Designing a minibinder against the AbiEi antitoxin C-terminal domain-containing protein from Nocardia

Target sequence: MKPGLAQVRDKQFGVFTGWQVLCEYSRAEMREQIDRGVWVRVFRGVYREADSPPTARLRLEAARLFLGVPALVAAYGTAAQLHGFPVRADHVTHVLGAHPARYARLIVHADPIDARALETIQGAVVTGAARTAVDVARTASRAEGLAVIEAAMREGVSHTALVVEWDAQRGRRGRGQADELIDAARAGAVCNPADGSGRPRAACAGGAHRARRSSVSANGSR

Starting binder sequence: MSILFSEELAKSLLKKLLAAGKDPSSVEDVKKFFIENPGYDPDHPKMKNYGTAEEHVKIFKKLAQ

Folding the sequences together gives this model.
């Protein structure tokens, strides 16, 4: 790959546009690389090298370039992947935008954007951990939704933060499922002796277990 | 805009423009270059992400230092 395109590829998380190619390559050279399968299309006018795995970050940057916008907000399964939550590998990229749109491998959701509930991960704007967990819990399978809520809680998202975010989702499809999964994840967390109990637990070794949030007295490291 | 933040890519584009006999300091010549290759008007509202002809002239001027 020619040096200018390689620099752009590396800055764009493994993707580059046909316009960027044509700054260094002829049309015939570009066509040859595509015909040989050395470069593969991610979206119309956006390419990756075949050897570059289409990670969530790569696909998000490809979506940004395809839509021609300065920034995108990753959402749902795409946001969950960026947070490191356990979701299935998905070929569809999910983002937020002003106008809903559906493409073969890209969905633009017209959900409200609360700037206070956004995070930055690897230079990408992403729905925050609580919002992401609730969004997945509303729309994914019950098993996947529960796994994502539990992963968010292990990363430090409180039950209160999940409930606040769930309350902000009034009238959204799947809100009832998200409520049930948040409750189920809390019940599972209570069964782990993290709060105030001196009793040993079957799945948890250790002595004094306290709520992570209140009156925790950590003393054993075994 | 993002296309021309790479110095190497901008250098390659400048070489193509000079090889086509265009003046990199002329907004009109830069516009004609893009209309001929790859075939769009850089000042068209839908092309805002690729930079205007004036923005390219500024980058080419910087590269000539």
């Amino acid at each position: 790959m020619k040096p200018g395109l390689a620099q752009v590829r590396d800055k764009q998380f493994g993707v580059f546009t046909g316009w960027q190619v044509l700054c260094e390559y002829s049309r015939a050279e570009m066509r040859e690389q595509i015909d040989r399968g050395v470069w593969v299309r991610v979206f119309r006018g956006v390419y990756r090298e075949a050897d570059s795995p289409p990670t969530a970050r790569l696909r998000l940057e490809a979506a940004r370039l395809f839509l021609g916008v300065p920034a995108l907000v990753a959402a749902y399964g795409t946001a969950a992947q960026l947070h490191g939550f356990p979701v299935r590998a998905d070929h569809v990229t999910h983002v937020l935008g002003a106008h809903p749109a559906r493409y073969a491998r890209l969905i633009v959701h017209a959900d409200p954007i609360d700037a206070r509930a956004l995070e930055t991960i690897q230079g990408a704007v992403v729905t925050g951990a609580a919002r992401t967990a609730v969004d997945v819990a509303r729309t994914a399978s019950r098993a996947e939704g529960l796994a994502v809520i539990e992963a968010a809680m292990r990363e430090g998202v409180s039950h209160t933060a999940l409930v606040v975010e769930w309350d902000a989702q009034r009238g959204r499809r799947g809100r009832g499922q998200a409520d049930e999964l948040i409750d189920a994840a809390r019940a599972g967390a209570v069964c782990n002796p993290a709060d105030g109990s001196g009793r040993p637990r079957a799945a948890c070794a250790g002595g004094a277990h306290r709520a992570r949030r209140s009156s925790v007295s950590a003393n054993g490291s075994r | 805009m993002s296309i021309l933040f790479s110095e190497e890519l901008a250098k390659s584009l400048l070489k193509k423009l000079l090889a086509a006999g265009k003046d990199p300091s002329s907004v009109e010549d830069v516009k004609k270059f893009f209309i001929e290759n790859p075939g769009y008007d850089p000042d068209h509202p839908k092309m805002k992400n690729y930079g205007t002809a004036e923005e390219h002239v500024k980058i080419f001027k910087k590269l000539a230092q």

Every structure and binding effect described here is predicted by computer rather than measured.

1. In the binder, loop residue Ile3 grazes target Trp19, Gln20 and Cys23, while Leu9 in helix 1 rests against target Gly4, Val8, Gln20, Cys23 and Glu24. How does a variant with Ile3 to Pro and Leu9 to Gln fare against the parent sequence, meaning the best design so far?

Result: It is predicted to fare worse and is dropped. No reliable bound structure emerges, and the effects of the two substitutions cannot be separated.

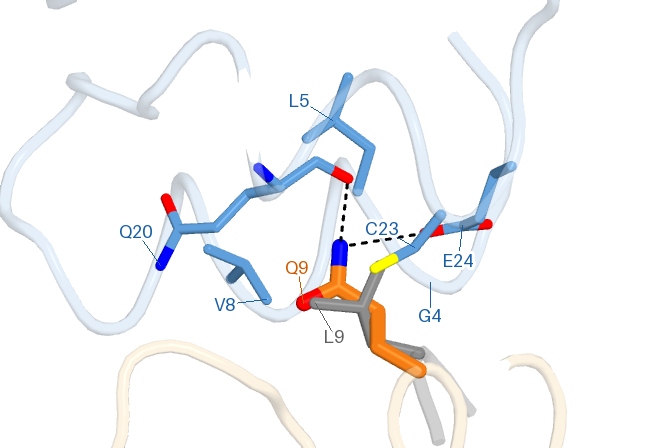
Leu9 to Gln near target Val8, Gln20, Cys23 and Glu24, with the old side chain gray, the new one orange and target residues blue. These views use one predicted model apiece and draw its polar contacts as dashes; the discussion ignores those that don't recur across predictions.

2. Binder loop residue Asn49 only brushes target Gly68. Is Asn49 to Leu better, worse or a tie?

Result: Better in the prediction, and it is kept. Leu49 lies against target Leu65 and Gly68, and binder Tyr50 gains packing and a hydrogen bond with target Thr17. A branched hydrocarbon probably suits this nonpolar patch better than an amide.

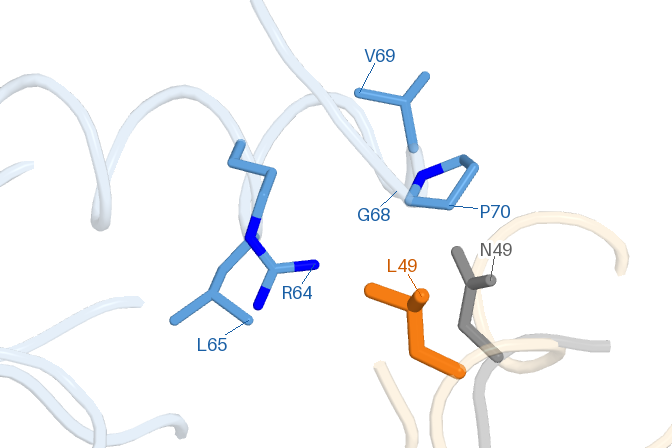
Asn49 to Leu beside target Leu65, Gly68, Val69 and Pro70.

3. Glu8, in binder helix 1, touches target Gln7. Is Glu8 to Gln expected to increase affinity?

Result: No; little change is expected, so the parent sequence stands. Gln8 shifts to target Pro3 and Gly4. Removing the charge alone seems to offer little.

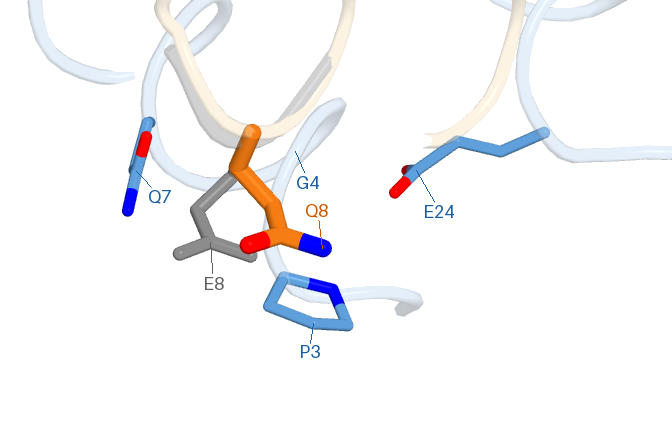
Glu8 to Gln beside target Pro3, Gly4 and Gln7.

4. Binder Glu8 meets target Gln7, and Leu9 sits among target Gly4, Val8, Gln20, Cys23 and Glu24. Does binding rise after Glu8 to Ile with Leu9 to Gln?

Result: Yes, predicted binding rises greatly, and both are kept. Ile8 covers target Pro3, Gly4 and Gln7, while Gln9 hydrogen-bonds to Glu24 and the Gln20 backbone. Binder Ser12 trades its bond to target Glu24 for the Cys23 backbone. Nonpolar packing and new hydrogen bonds may both contribute. Gln9 is tolerated here, which casts suspicion on the proline in round 1.

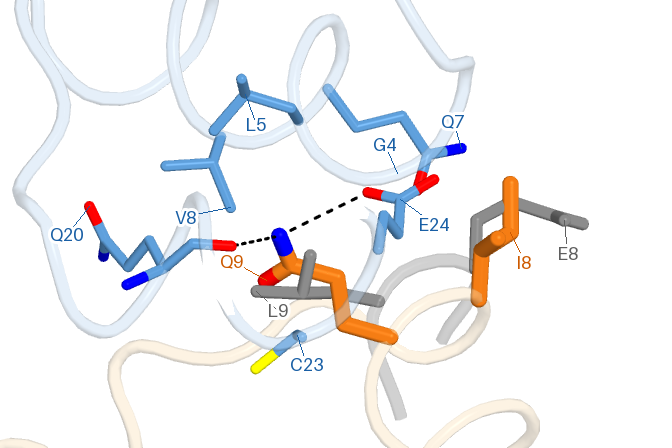
Glu8 to Ile and Leu9 to Gln beside target Gly4, Gln7, Gln20 and Glu24.

5. In the binder's loops, Ser6 hydrogen-bonds to the target's Gly4 backbone, and Gly39 skims Trp19 and Arg27. How does Ser6 to Asn with Gly39 to Asp fare?

Result: It is predicted to fare far worse. Asn6 adds a bond to target Gln7 and Asp39 grazes Leu22, but binder Phe5 leaves target Gln20 and Cys23. Either substitution might distort its loop.

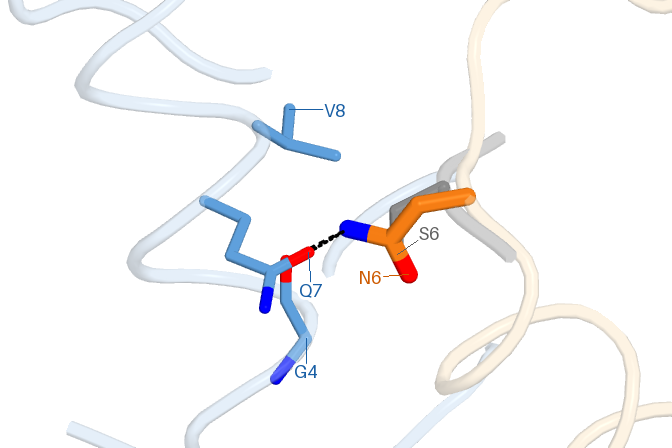
Ser6 to Asn beside target Gly4, Gln7 and Val8.

6. Binder Leu49 now spans target Gly68, Val69 and Pro70. Is Leu49 to Met better, worse or a tie?

Result: Far worse, as modelled. Met49 reaches only Gly68. Both residues are hydrophobic, so the flexible, unbranched shape probably suits this target loop poorly.

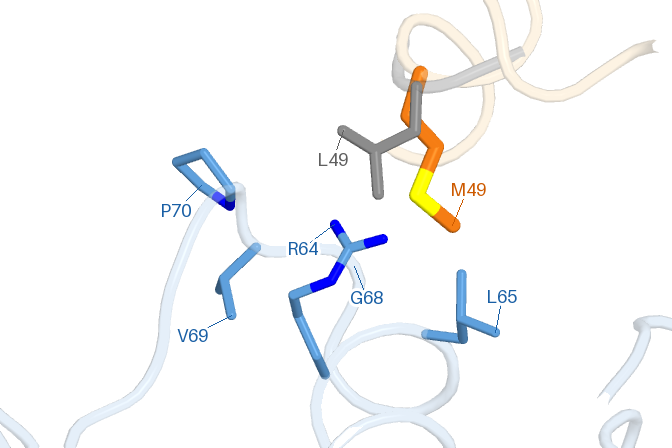
Leu49 to Met beside target Gly68, Val69 and Pro70.

7. Binder loop residue Phe5 lies on target Gln20 and Cys23, and Leu13 in helix 1 also meets Cys23. Is Phe5 to Met with Leu13 to Lys expected to increase affinity?

Result: No; a large decrease is expected. Met5 touches target Trp19 and Cys23, and Lys13 still reaches Cys23, but binder Ser12 and Lys16 lose their bonds to its backbone. The missing ring or the added charge could be responsible.

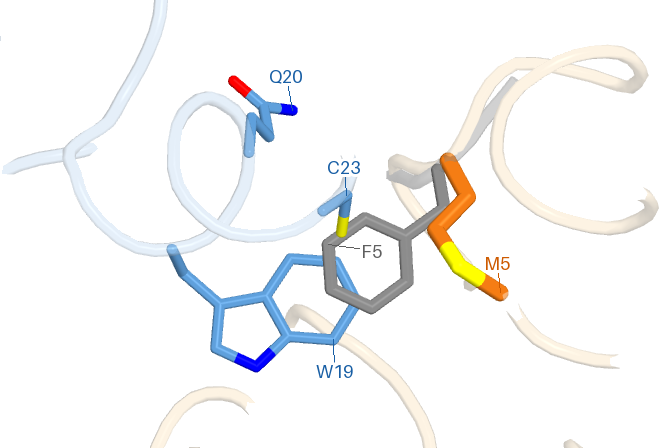
Phe5 to Met beside target Trp19, Gln20 and Cys23.

8. Pro38, in binder helix 2, contacts target Trp19 and Leu22, and its backbone hydrogen-bonds to Arg27. Does binding rise after Pro38 to Phe?

Result: Yes, computed binding rises, and Phe38 joins the parent sequence. It retains those contacts and adds target Cys23, while binder Phe5 gains target Trp19. The larger ring likely covers this hydrophobic surface more fully.

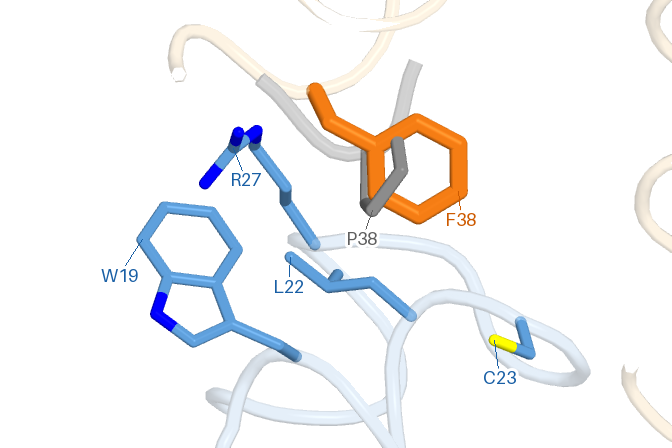
Pro38 to Phe beside target Trp19, Leu22, Cys23 and Arg27.

9. Binder Phe38 covers target Trp19, Leu22 and Cys23. Binder loop residue Tyr50 leans on target Thr17 and Trp19, hydrogen-bonding to the former. How does Phe38 to Asn with Tyr50 to Phe fare?

Result: It is predicted to fare worse. Asn38 touches only target Trp19, bonding to its backbone. Phe50 keeps its packing and adds target Gln20 but loses the Thr17 bond. Reduced hydrophobic cover, the absent hydroxyl or both may explain the decline.

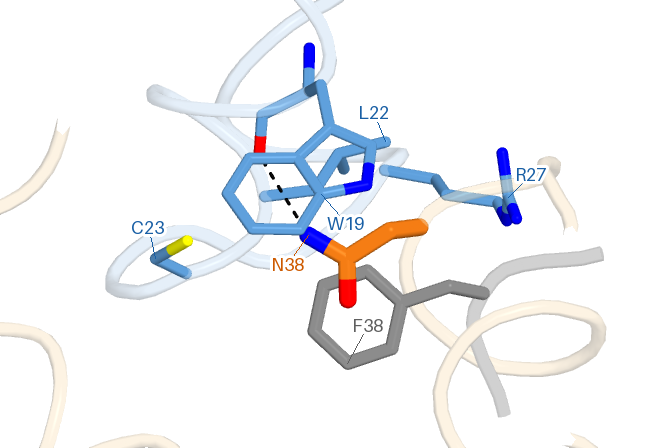
Phe38 to Asn beside target Trp19, Leu22 and Cys23.

10. Binder loop residue Tyr40 touches target Trp19, and Leu49 spans target Gly68 through Pro70. Is Tyr40 to Leu with Leu49 to Val better, worse or a tie?

Result: A predicted tie, so neither is kept. Leu40 still meets Trp19, while Val49 reaches only Gly68. New hydrogen bonds, from binder Asn37 to target Leu22 and binder Phe38 to target Trp19, may offset the lost packing.

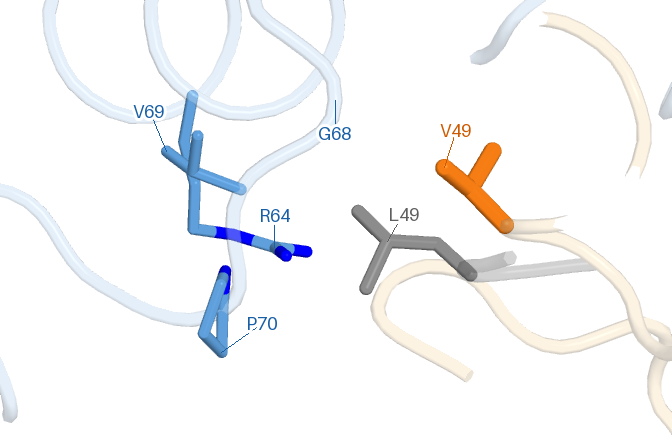
Leu49 to Val beside target Gly68, Val69 and Pro70.

11. Binder loop residue Leu4 contacts target Leu65 and bonds through its backbone to Gln20, while Ser12 bonds to the target's Cys23 backbone. Is Leu4 to Tyr with Ser12 to Phe expected to increase affinity?

Result: No; a steep decrease is expected. Tyr4 adds packing and a hydrogen bond with target Arg64, but Phe12 gives up the Cys23 bond and lies against Glu24. A bulky ring replacing a small polar group may outweigh the gains, though neither substitution is tested alone.

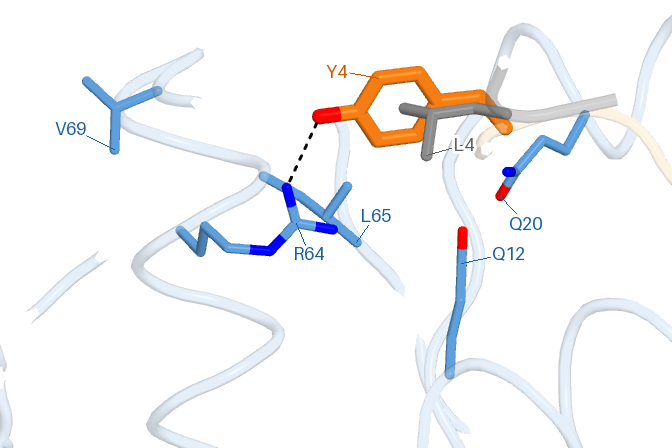
Leu4 to Tyr beside target Gln20, Arg64 and Leu65.

12. Binder Ile8 rests on target Pro3 and Gly4. Does binding rise after Ile8 to Ser?

Result: No, predicted binding falls. Ser8 scarcely reaches target Gly4 and Glu24, and binder Gln9 also loses Gly4. Serine is probably too small and polar to cover this part of the target helix.

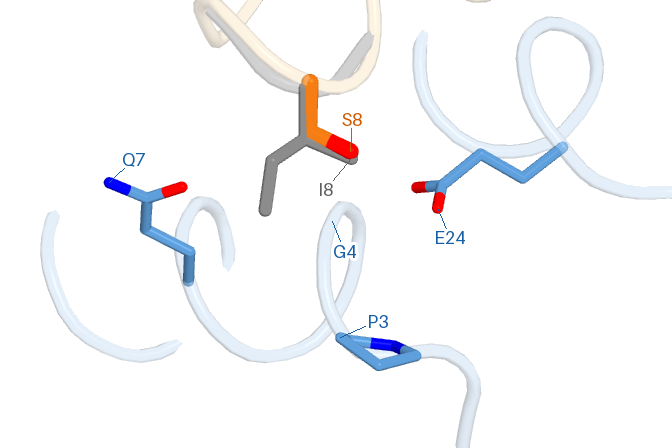
Ile8 to Ser beside target Pro3, Gly4 and Glu24.

13. Binder Leu13 touches target Cys23, and Tyr50 engages target Thr17 and Trp19. How does Leu13 to Tyr with Tyr50 to His fare?

Result: It is predicted to fare far worse. The binder cannot be placed with confidence, so no contacts show which substitution does the harm.

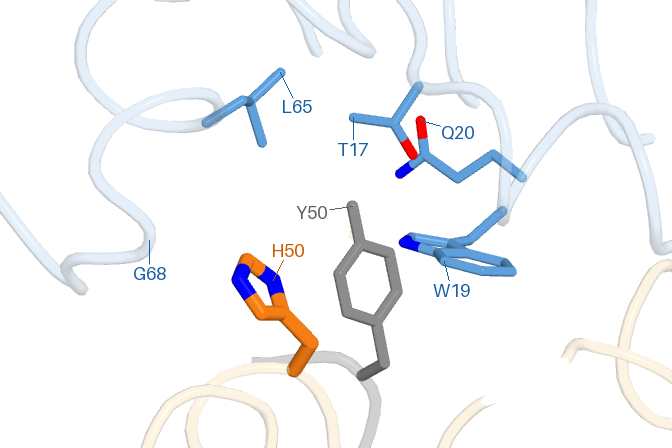
Tyr50 to His, overlaid on the parent's pose, beside target Thr17 and Trp19.

14. Binder Tyr50 hydrogen-bonds to target Thr17 and lies against it and Trp19. Is Tyr50 to Val better, worse or a tie?

Result: Far worse in the prediction, with no dependable bound arrangement. Valine lacks both ring and hydroxyl, suggesting that tyrosine anchors this binder loop.

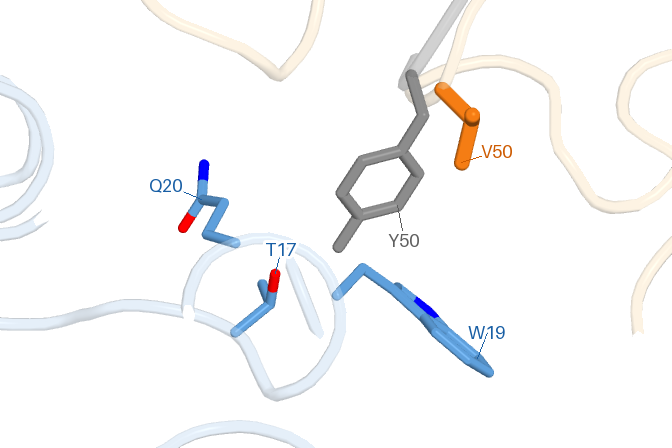
Tyr50 to Val beside target Thr17, Trp19 and Gln20.

15. Binder Phe5 contacts target Trp19, Gln20 and Cys23, and Ile8 covers target Pro3 and Gly4. Is Phe5 to His with Ile8 to Met expected to increase affinity?

Result: No; a large decrease is expected, and the binder's placement is uncertain. Together with round 7, this hints that Phe5 matters, although both rounds include a second substitution.

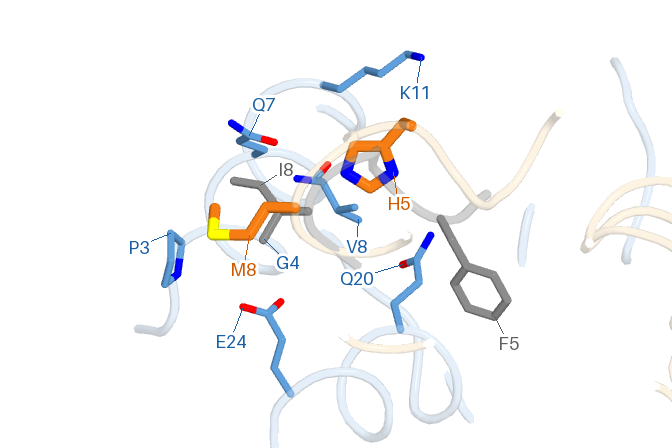
Phe5 to His and Ile8 to Met, overlaid on the parent's pose, beside target Pro3, Gly4 and Gln20.

16. Binder Ser6 now only grazes target Gly4, Gln7 and Val8, while Ser12 bonds to the target's Cys23 backbone. Does binding rise after Ser6 to Asn with Ser12 to Pro?

Result: No, modelled binding falls sharply, with no convincing complex. Proline removes the hydroxyl and may disrupt helix 1, but Asn6 also appears in round 5 and may share the blame.

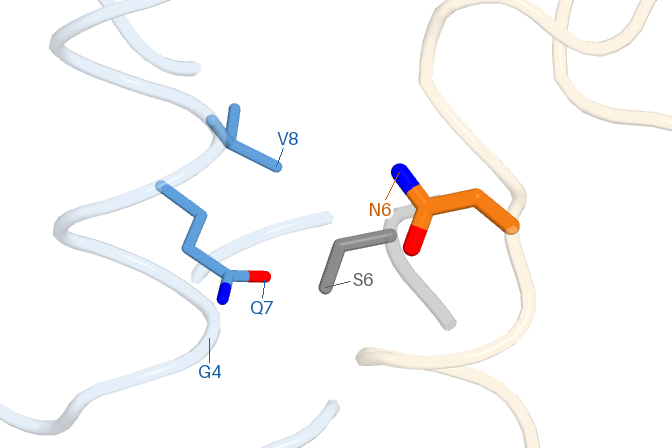
Ser6 to Asn, overlaid on the parent's pose, beside target Gly4, Gln7 and Val8.

17. Ala10, in binder helix 1, has no lasting target contact, and Asn37 in helix 2 just brushes target Arg27. How does Ala10 to Leu with Asn37 to His fare?

Result: It is predicted to fare better, and both are kept. His37 hydrogen-bonds to the target's Leu22 backbone and, through its own backbone, to Arg27, while binder Lys16 and Phe38 lose their bonds in that region. Leu10 stays off the target but might stabilize the binder's helix, so the credit cannot be divided.

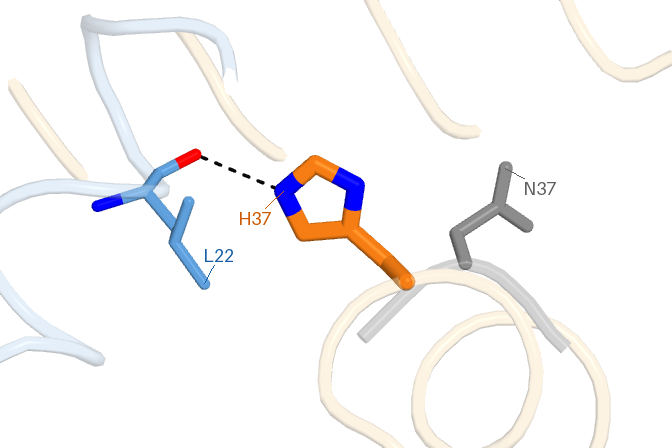
Asn37 to His beside target Leu22.

The best design comes from round 17 and is predicted to be far better than the start. It carries Glu8 to Ile, Leu9 to Gln, Ala10 to Leu, Asn37 to His, Pro38 to Phe and Asn49 to Leu.

Final binder sequence: MSILFSEIQLKSLLKKLLAAGKDPSSVEDVKKFFIEHFGYDPDHPKMKLYGTAEEHVKIFKKLAQ

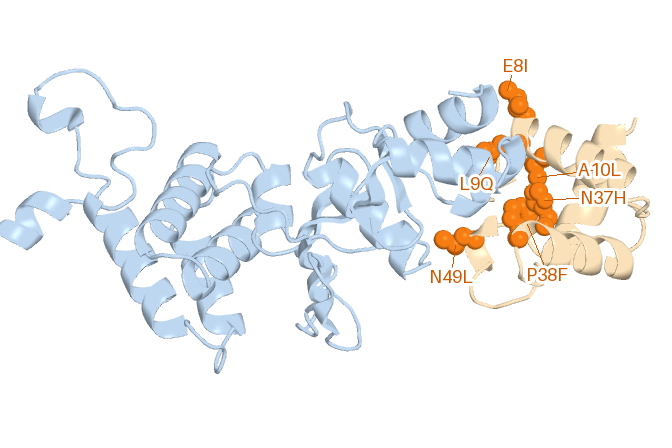
The final complex, with the target pale blue, the binder pale orange and side chains that differ from the start as orange spheres.

The predictions favor a binder that surrounds target Trp19, Leu22 and Cys23 with hydrophobic side chains: Phe5, Leu13, Phe38, Tyr40 and Tyr50, the last also hydrogen-bonding to target Thr17. Single substitutions support Phe38 and Tyr50 most directly. Branched nonpolar residues suit the flanking patches, with Ile8 on target Pro3 and Gly4 and Leu49 on target Gly68 through Pro70. Polar Gln9, Ser12 and His37 bond to the target backbone at Gln20, Cys23 and Leu22 respectively, though their support comes from paired substitutions.

The predictions disfavor serine at binder position 8, methionine at 49 and valine at 50. Less certainly, they argue against replacing Phe5, or placing proline at 3, asparagine at 6, or a bulky ring or proline at 12.